Client: The target is a DUF385 domain-containing protein from the Terrabacteria group, and the sequence may cover just one domain of it.

Target: MLTLEVRGRTSGKIITFPLVVTPIEDQRYLVSMLGNDAQWVKNVRAASGKAYIRCGKRTEVRLEDVPAQQRPPILKKYLQRAPGARPHIPVNKDAPLVEFEKVAADYPVFRIIPVS

Starting design, a 78-residue minibinder: QSFEEMSAREKIKFYESLARRELARSAERKVRRAGGDRARAREIREEADDLFDSFQGHLDAGGSPADAFRLLERFLRQ

Here is the predicted structure of the unmutated complex.
């Protein structure tokens, strides 16, 4: 869990809320279970991925949009770490990756790239 | 169909719809009280939009919809 800080695309003010972090090896990802119409996804895309994360220390990051074909293993790991998301993504957490491929385009995934 | 019988997805959609309607209604009430002050009206509408964005982010985090809705209470009450 971390706090995401992203500029509101209309107000220009910083909007803040928590998100589950999905770690895979040395990479970290954010997922929207609400999908492409989630406001924070729209705000991140409008900011060209510019954001800040806070997990104690505040860090400037670039949130890189992960192409749909690369999302399945990330979505599967996300469902294992975020039990509350299981009712919202219509794939079993234990299903083979091919089942995640069928829905991958509907669930945005961003790779967290530190800017330092 | 009662709220308690709703799926988790249905509950999120219910709270999203409720938040949008209540924020819009409250924003328009505040705008009318601003008496034609266009800068103040813009600020009120932008605040409502930012509150919705934060509210929805808390839902996307898996937070309780009722707890996320409490973020809006001060704005709605005024």
């Amino acid at each position: 869990m971390l706090t995401l800080e992203v500029r509101g695309r209309t107000s220009g003010k910083i909007i803040t809320f928590p998100l589950v972090v999905t770690p895979i090896e040395d990479q970290r990802y954010l997922v929207s279970m609400l999908g492409n119409d989630a406001q924070w996804v729209k705000n991140v895309r409008a900011a060209s991925g510019k954001a800040y994360i806070r997990c104690g220390k505040r860090t400037e990051v670039r949130l890189e949009d992960v192409p749909a074909q690369q999302r399945p293993p990330i979505l599967k790991k996300y469902l294992q770490r975020a039990p509350g998301a299981r009712p919202h993504i219509p794939v079993n957490k234990d299903a083979p990756l091919v089942e995640f491929e069928k829905v991958a385009a509907d669930y945005p995934v961003f790779r967290i790239i530190p800017v330092s | 169909q009662s709220f308690e019988e709703m799926s988790a997805r249905e509950k999120i959609k219910f709270y999203e719809s409720l938040a949008r309607r209540e924020l819009a209604r409250s924003a328009e009430r505040k705008v009318r009280r601003a008496g034609g002050d266009r800068a103040r009206a813009r600020e009120i509408r932008e605040e409502a939009d930012d509150l919705f964005d934060s509210f929805q982010g808390h839902l996307d985090a898996g937070g309780s919809p009722a707890d996320a809705f409490r973020l809006l209470e001060r704005f709605l009450r005024q």

What is the site like?

Consultant: It combines strands, loops and short helical stretches. The binder's helix 2 runs past the target's S11, I15 to P18, S32 to L34, Q39, W40 and N43, while helix 1 reaches the target's L34, P87 and H88. All structures and binding outcomes here are computed, and none comes from an assay.

Client: The first trial swaps S to R at position 54 of the binder. Which binds more strongly, the variant or the starting design?

Consultant: The starting design, by a large predicted margin. The binder's S54, on helix 2, hydrogen-bonds to the backbone of the target's T16. With arginine, no reliable bound arrangement emerges. Serine reaches a backbone only at close range, so a long, charged side chain probably lacks room.

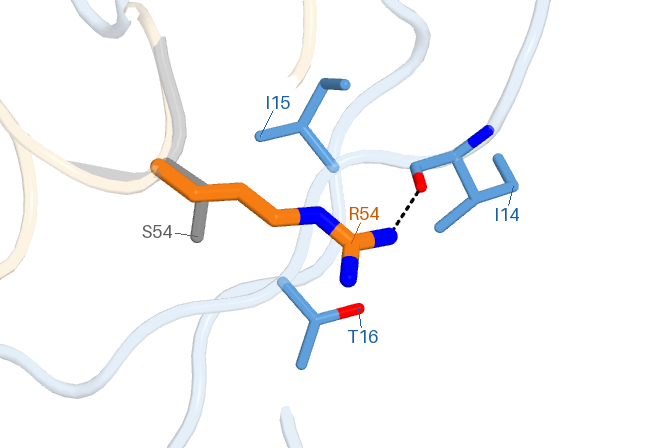
S to R at position 54 beside the target's I14, I15 and T16, with the old side chain gray, the new one orange and target residues blue. Only one of the repeated predictions is pictured each time, with dashes for its possible hydrogen bonds; the text goes by what most predictions agree on, which may be fewer bonds.

Client: Is D to P at position 53 expected to enhance or reduce affinity?

Consultant: It is expected to reduce it. D53, on helix 2, lies against the target's I15 and Q39 and hydrogen-bonds to its N43. The proline variant docks differently, with P53 against the target's L34. Proline cannot make that side-chain bond and tends to bend helices, and either could contribute.

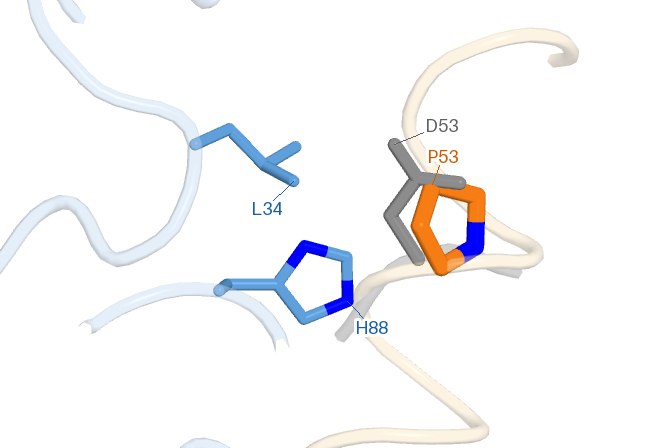
D to P at position 53, with the old binder laid onto the new pose, near the target's L34 and H88.

Client: Would the binder do better or worse after F to Y at position 52?

Consultant: Better, according to the prediction, so Y52 is carried forward in the running best. Both rings rest on the target's Q39 from helix 2. Tyrosine's hydroxyl may suit this polar neighborhood, but no new hydrogen bond appears, so the contacts leave the gain unexplained.

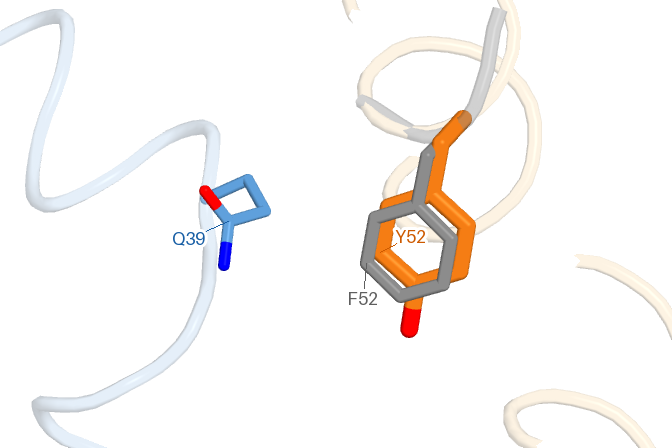
F to Y at position 52 beside the target's Q39.

Client: Should I worry about Q to E at position 56?

Consultant: Yes, binding is predicted to worsen. Q56, on helix 2, sits against the target's L34 and Q39 and hydrogen-bonds to the Q39 backbone. Glutamate keeps all of this, so the contacts alone give no reason. One possibility is the cost of partly burying a negative charge near the target's D37.

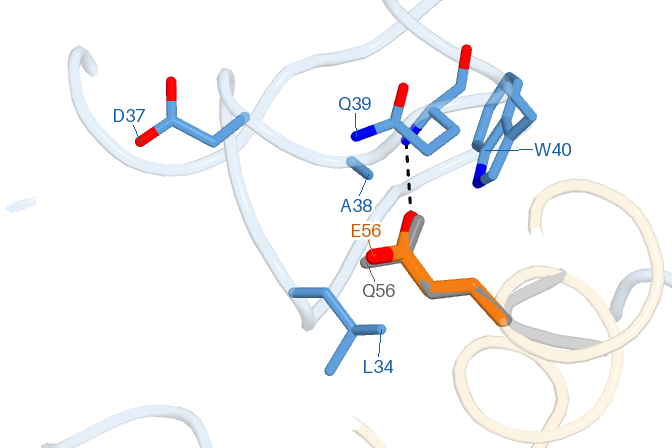
Q to E at position 56 among the target's L34, D37, A38, Q39 and W40.

Client: How does A to H at position 8 rank against the running best?

Consultant: The running best is predicted to bind far more strongly. A8, on helix 1, nestles against the target's P87 and H88, whereas histidine keeps only P87. The ring may be too bulky to let the helix settle closely.

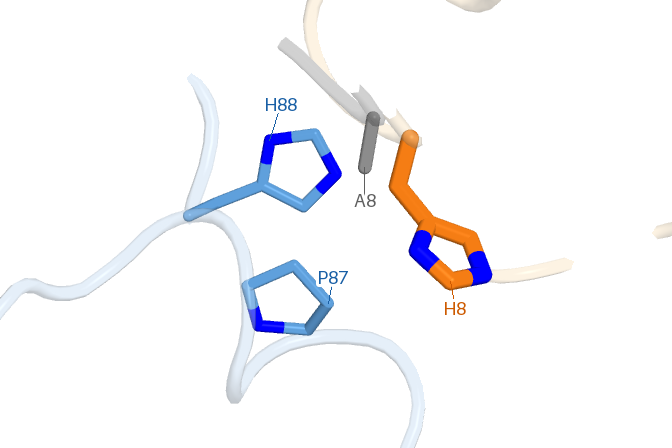
A to H at position 8 beside the target's P87 and H88.

Client: Should E to Y at position 16 raise or lower affinity?

Consultant: The expectation is a large drop. E16, on helix 1, only grazes the target's L34, yet the tyrosine variant has no dependable docked position. So faint a contact hardly explains this, though a rigid ring could crowd the interface where flexible glutamate can turn away.

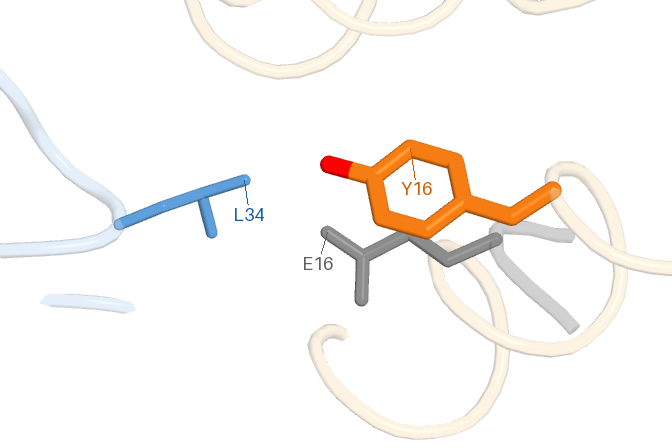
E to Y at position 16 near the target's L34.

Client: Is binding better or worse with D to I at position 50?

Consultant: Much worse, as modelled. D50, on helix 2, hydrogen-bonds to the target's S11 and leans on its I15. With isoleucine, the binder cannot be placed with confidence. Pairing it with I15 might look attractive, but it has no polar group for S11, and its branched shape may fit poorly.

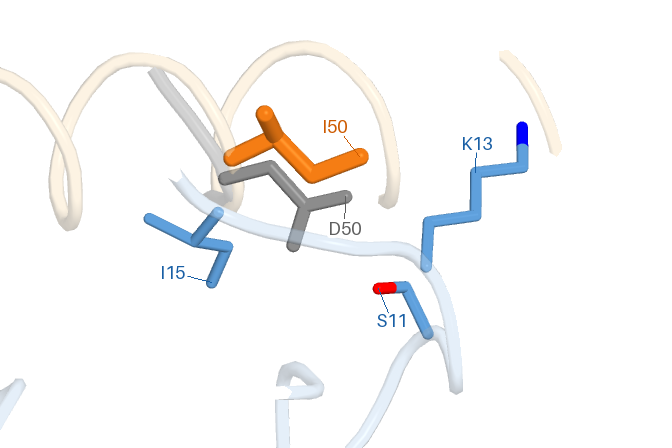
D to I at position 50, with the variant laid onto the earlier design's pose, near the target's S11, K13 and I15.

Client: Could D to G at position 60 wreck binding?

Consultant: Yes, a severe loss is predicted. From helix 2, D60 hydrogen-bonds to the target's S32 and W40 and to the backbone of its M33 and L34, while fitting against S32, L34 and W40. The glycine variant yields no trustworthy complex. Removing the carboxylate likely takes away an anchor, and glycine can also loosen a helix.

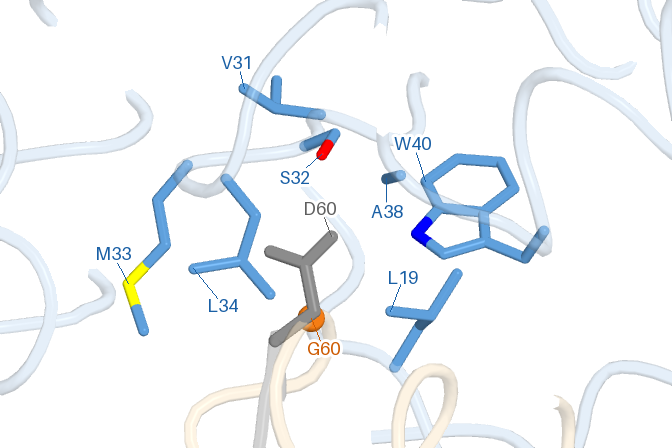
D to G at position 60, with the variant laid onto the earlier design's pose, near the target's S32, M33, L34 and W40.

Client: Which is stronger, the running best or a variant with Q to L at position 56?

Consultant: The running best, by a wide computed margin. The binder shifts to another pose, where L56 meets the target's L34 and R86, and glutamine's packing and backbone bond with the target's Q39 are gone. With the glutamate result, this suggests the position prefers a side chain that is polar but neutral.

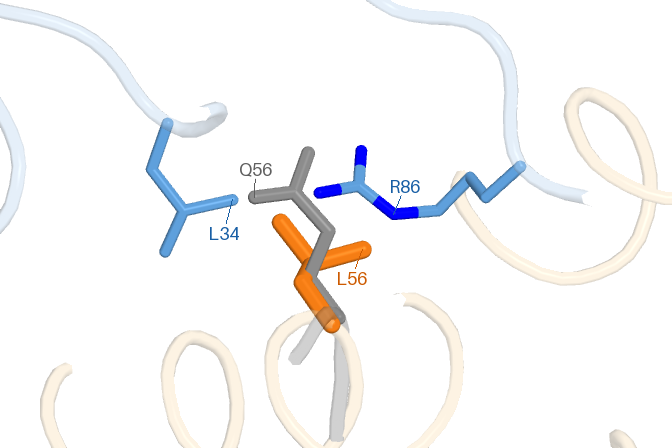
Q to L at position 56, with the old binder laid onto the new pose, near the target's L34 and R86.

Client: Is L to A at position 59 likely to enhance affinity or reduce it?

Consultant: It is predicted to reduce it. Either residue at this helix 2 position just brushes the target's M33. Nearby, the binder's A61 loses a contact with the target's L19 that the running best has. Leucine may help hold the binder's own shape, but its direct contacts say little.

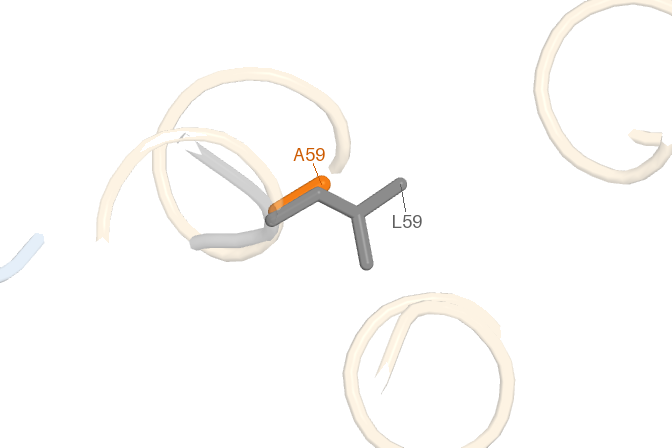
L to A at position 59, with no target residue close enough to be drawn.

Client: How would the binder fare after G to F at position 57?

Consultant: Far worse, the prediction says. G57, on helix 2, faces the target's F17, P18 and L19 with only slight contact. Phenylalanine leaves no convincing binding mode. Although those neighbors are hydrophobic, the helix probably passes too close to admit a ring.

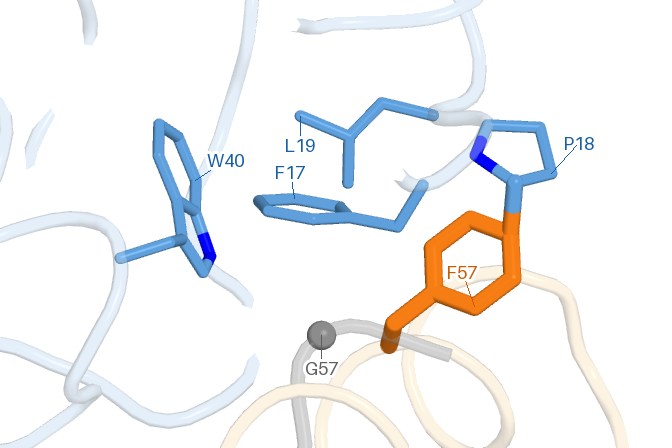
G to F at position 57 among the target's F17, P18, L19 and W40.

Client: Is G to S at position 57 a cause for concern?

Consultant: Yes, predicted binding falls sharply. Glycine's light contact with the target's F17 to L19 again gives way to an unreliable pose. Since even serine is poorly tolerated, glycine's value seems to lie in having no side chain, which lets the helix approach closely.

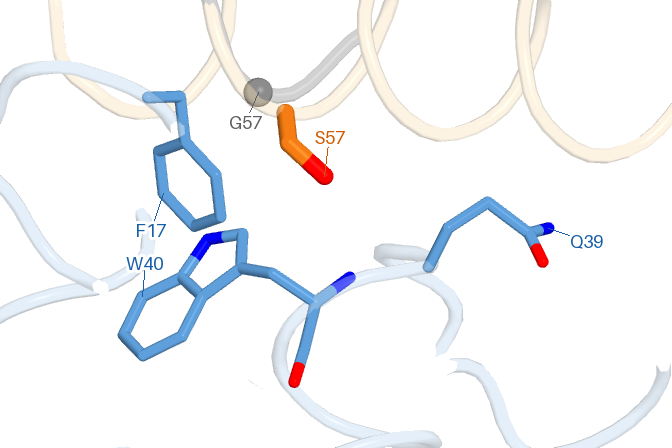
G to S at position 57 near the target's F17, Q39 and W40.

Client: How does A to W at position 61 compare with the running best?

Consultant: The running best is modelled as much stronger. The methyl of A61, on helix 2, tucks against the target's P18 and L19, while the tryptophan variant finds no credible fit. One turn along from the binder's G57, this looks like more of the same tight face.

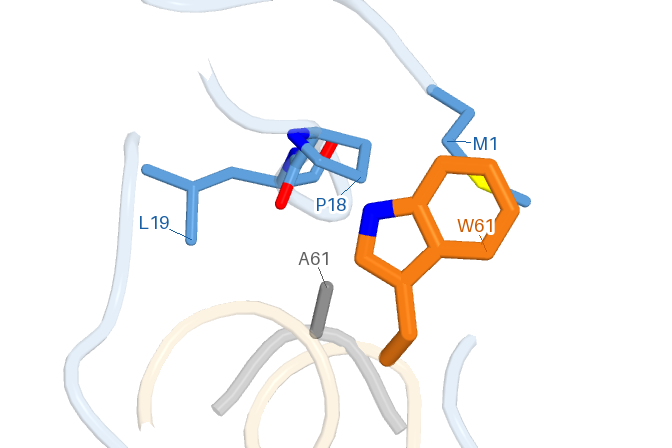
A to W at position 61 near the target's M1, P18 and L19.

Client: Do you expect Q to W at position 56 to strengthen or weaken affinity?

Consultant: I expect it to weaken it greatly. Glutamine's fit against the target's L34 and Q39 is replaced by no well-defined complex. The large ring probably cannot occupy that space and still reach the Q39 backbone. Glutamine's slim, neutral amide thus fares better than the charged, aliphatic and aromatic alternatives.

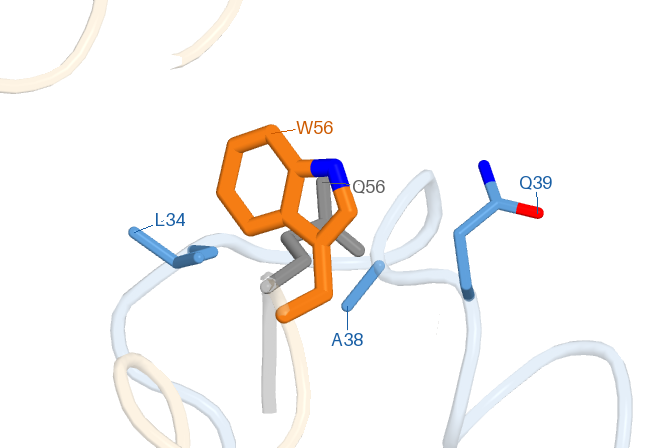
Q to W at position 56, with the variant laid onto the earlier design's pose, near the target's L34, A38 and Q39.

Client: Does the binder fare better or worse after D to E at position 60?

Consultant: Far worse in the prediction, with the pose left uncertain. Glutamate keeps the charge but adds one carbon, which probably pushes the carboxylate out of register with the target's S32, W40 and M33 to L34 backbone. Together with glycine, it suggests this pocket needs both the acid and aspartate's exact reach.

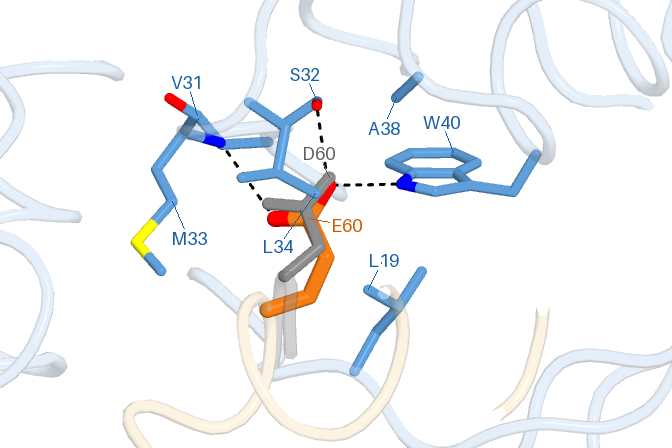
D to E at position 60 among the target's S32, M33, L34 and W40.

Client: I'm worried about R to Q at position 20. Should I be?

Consultant: No, predicted binding stays about the same, and the running best keeps its arginine. R20, on helix 1, only skims the target's Q39, and glutamine makes no lasting contact. The binder's A61 also slips off the target's L19, suggesting that neither contact counts for much.

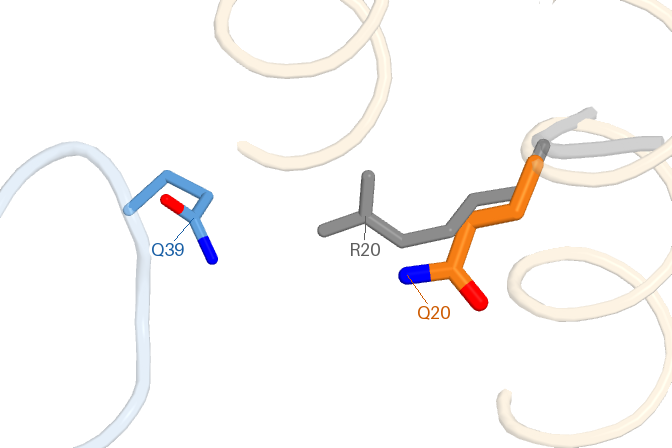
R to Q at position 20 near the target's Q39.

Client: Rank E to A at position 46 against the running best.

Consultant: They look equivalent in the prediction, so the swap is not kept. E46, on helix 2, rests on the target's S11, which alanine scarcely reaches. This peripheral contact seems dispensable, whereas changing the binder's D50, which hydrogen-bonds to the same serine, is costly.

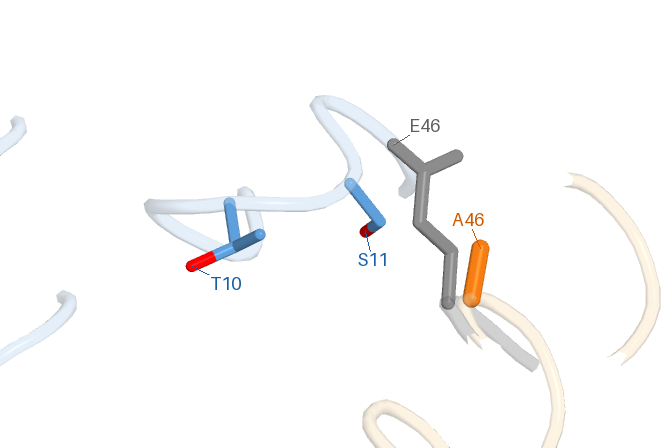
E to A at position 46 beside the target's T10 and S11.

Client: Is A to R at position 8 expected to be enhancing or reducing?

Consultant: It is expected to be strongly reducing. Arginine trades alanine's snug packing on the target's P87 and H88 for a hydrogen bond to H88. The binder's R9 gains contact with that histidine, and its A61 leaves the target's L19. As with histidine at position 8, bulk is the likely problem, and a new hydrogen bond does not make up for it.

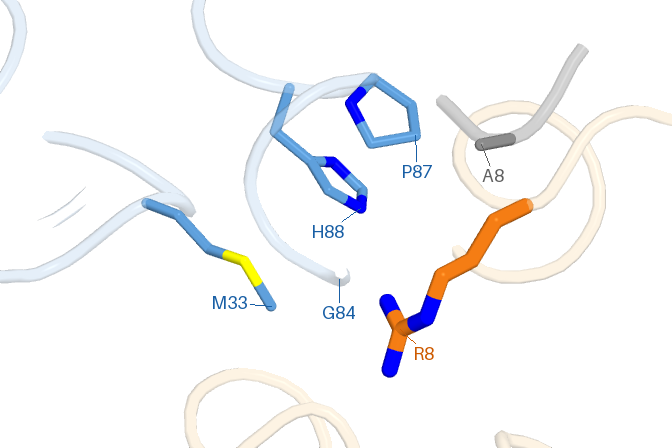
A to R at position 8 near the target's M33, G84, P87 and H88.

Client: Would binding be better or worse after I to T at position 12?

Consultant: Better, as predicted, and this variant becomes the running best. I12, on helix 1, touches the target's L34 and H88, while threonine keeps only H88. The binder's A61 again loses the target's L19. Those losses do not explain a gain, but the smaller, more polar residue may let helix 1 settle differently, since the binder's R9 now hydrogen-bonds to the backbone of the target's P87 and H88.

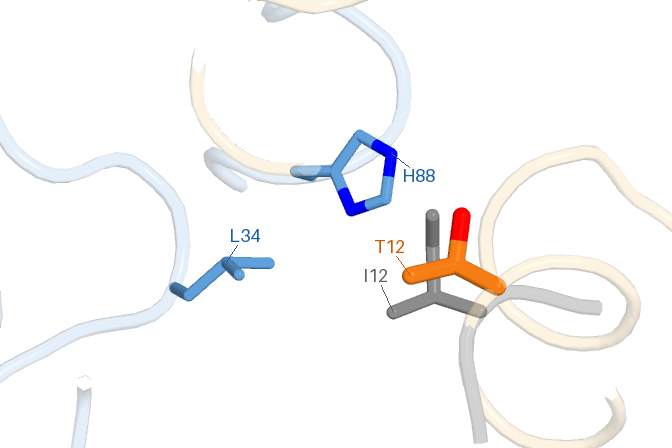
I to T at position 12 beside the target's L34 and H88.

Client: Which design is best overall?

Consultant: The one carrying F to Y at position 52 and I to T at position 12. It is predicted to bind far better than the starting design, with a confidently modelled interface.

Final design: QSFEEMSAREKTKFYESLARRELARSAERKVRRAGGDRARAREIREEADDLYDSFQGHLDAGGSPADAFRLLERFLRQ

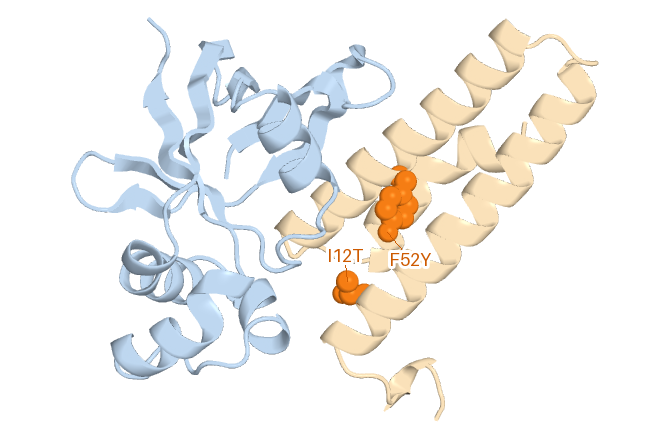
The whole final complex, with the target pale blue, the binder pale orange and the side chains that differ from the start as orange spheres.

Client: So what does this target want from a binder?

Consultant: The predictions favor a close-fitting helix 2 with precisely placed polar groups. They favor aspartate at 60 for the target's S32, W40 and M33 to L34 backbone, neutral glutamine at 56 for its Q39 backbone, and serine at 54 for its T16 backbone. Aspartate at 50 serves the target's S11, and aspartate at 53 bonds to its N43 and, in the final design, forms a salt bridge with its R9.

They also favor glycine at 57 and alanine at 61, facing the target's F17 to L19, with tyrosine at 52 and leucine at 59. The binder's H58 rests on the target's F17 and P18 but is untested. On helix 1, compact alanine at 8 and threonine at 12 suit the target's P87 and H88. Binder positions 20 and 46 each tolerate the one swap tried.

What the predictions discourage is bulk at 8, 16, 54, 57 or 61, proline at 53, and hydrophobic replacements at 50 or 56. Even modest changes at 56, 57 and 60 are expected to weaken binding, so those residues are best kept as they are.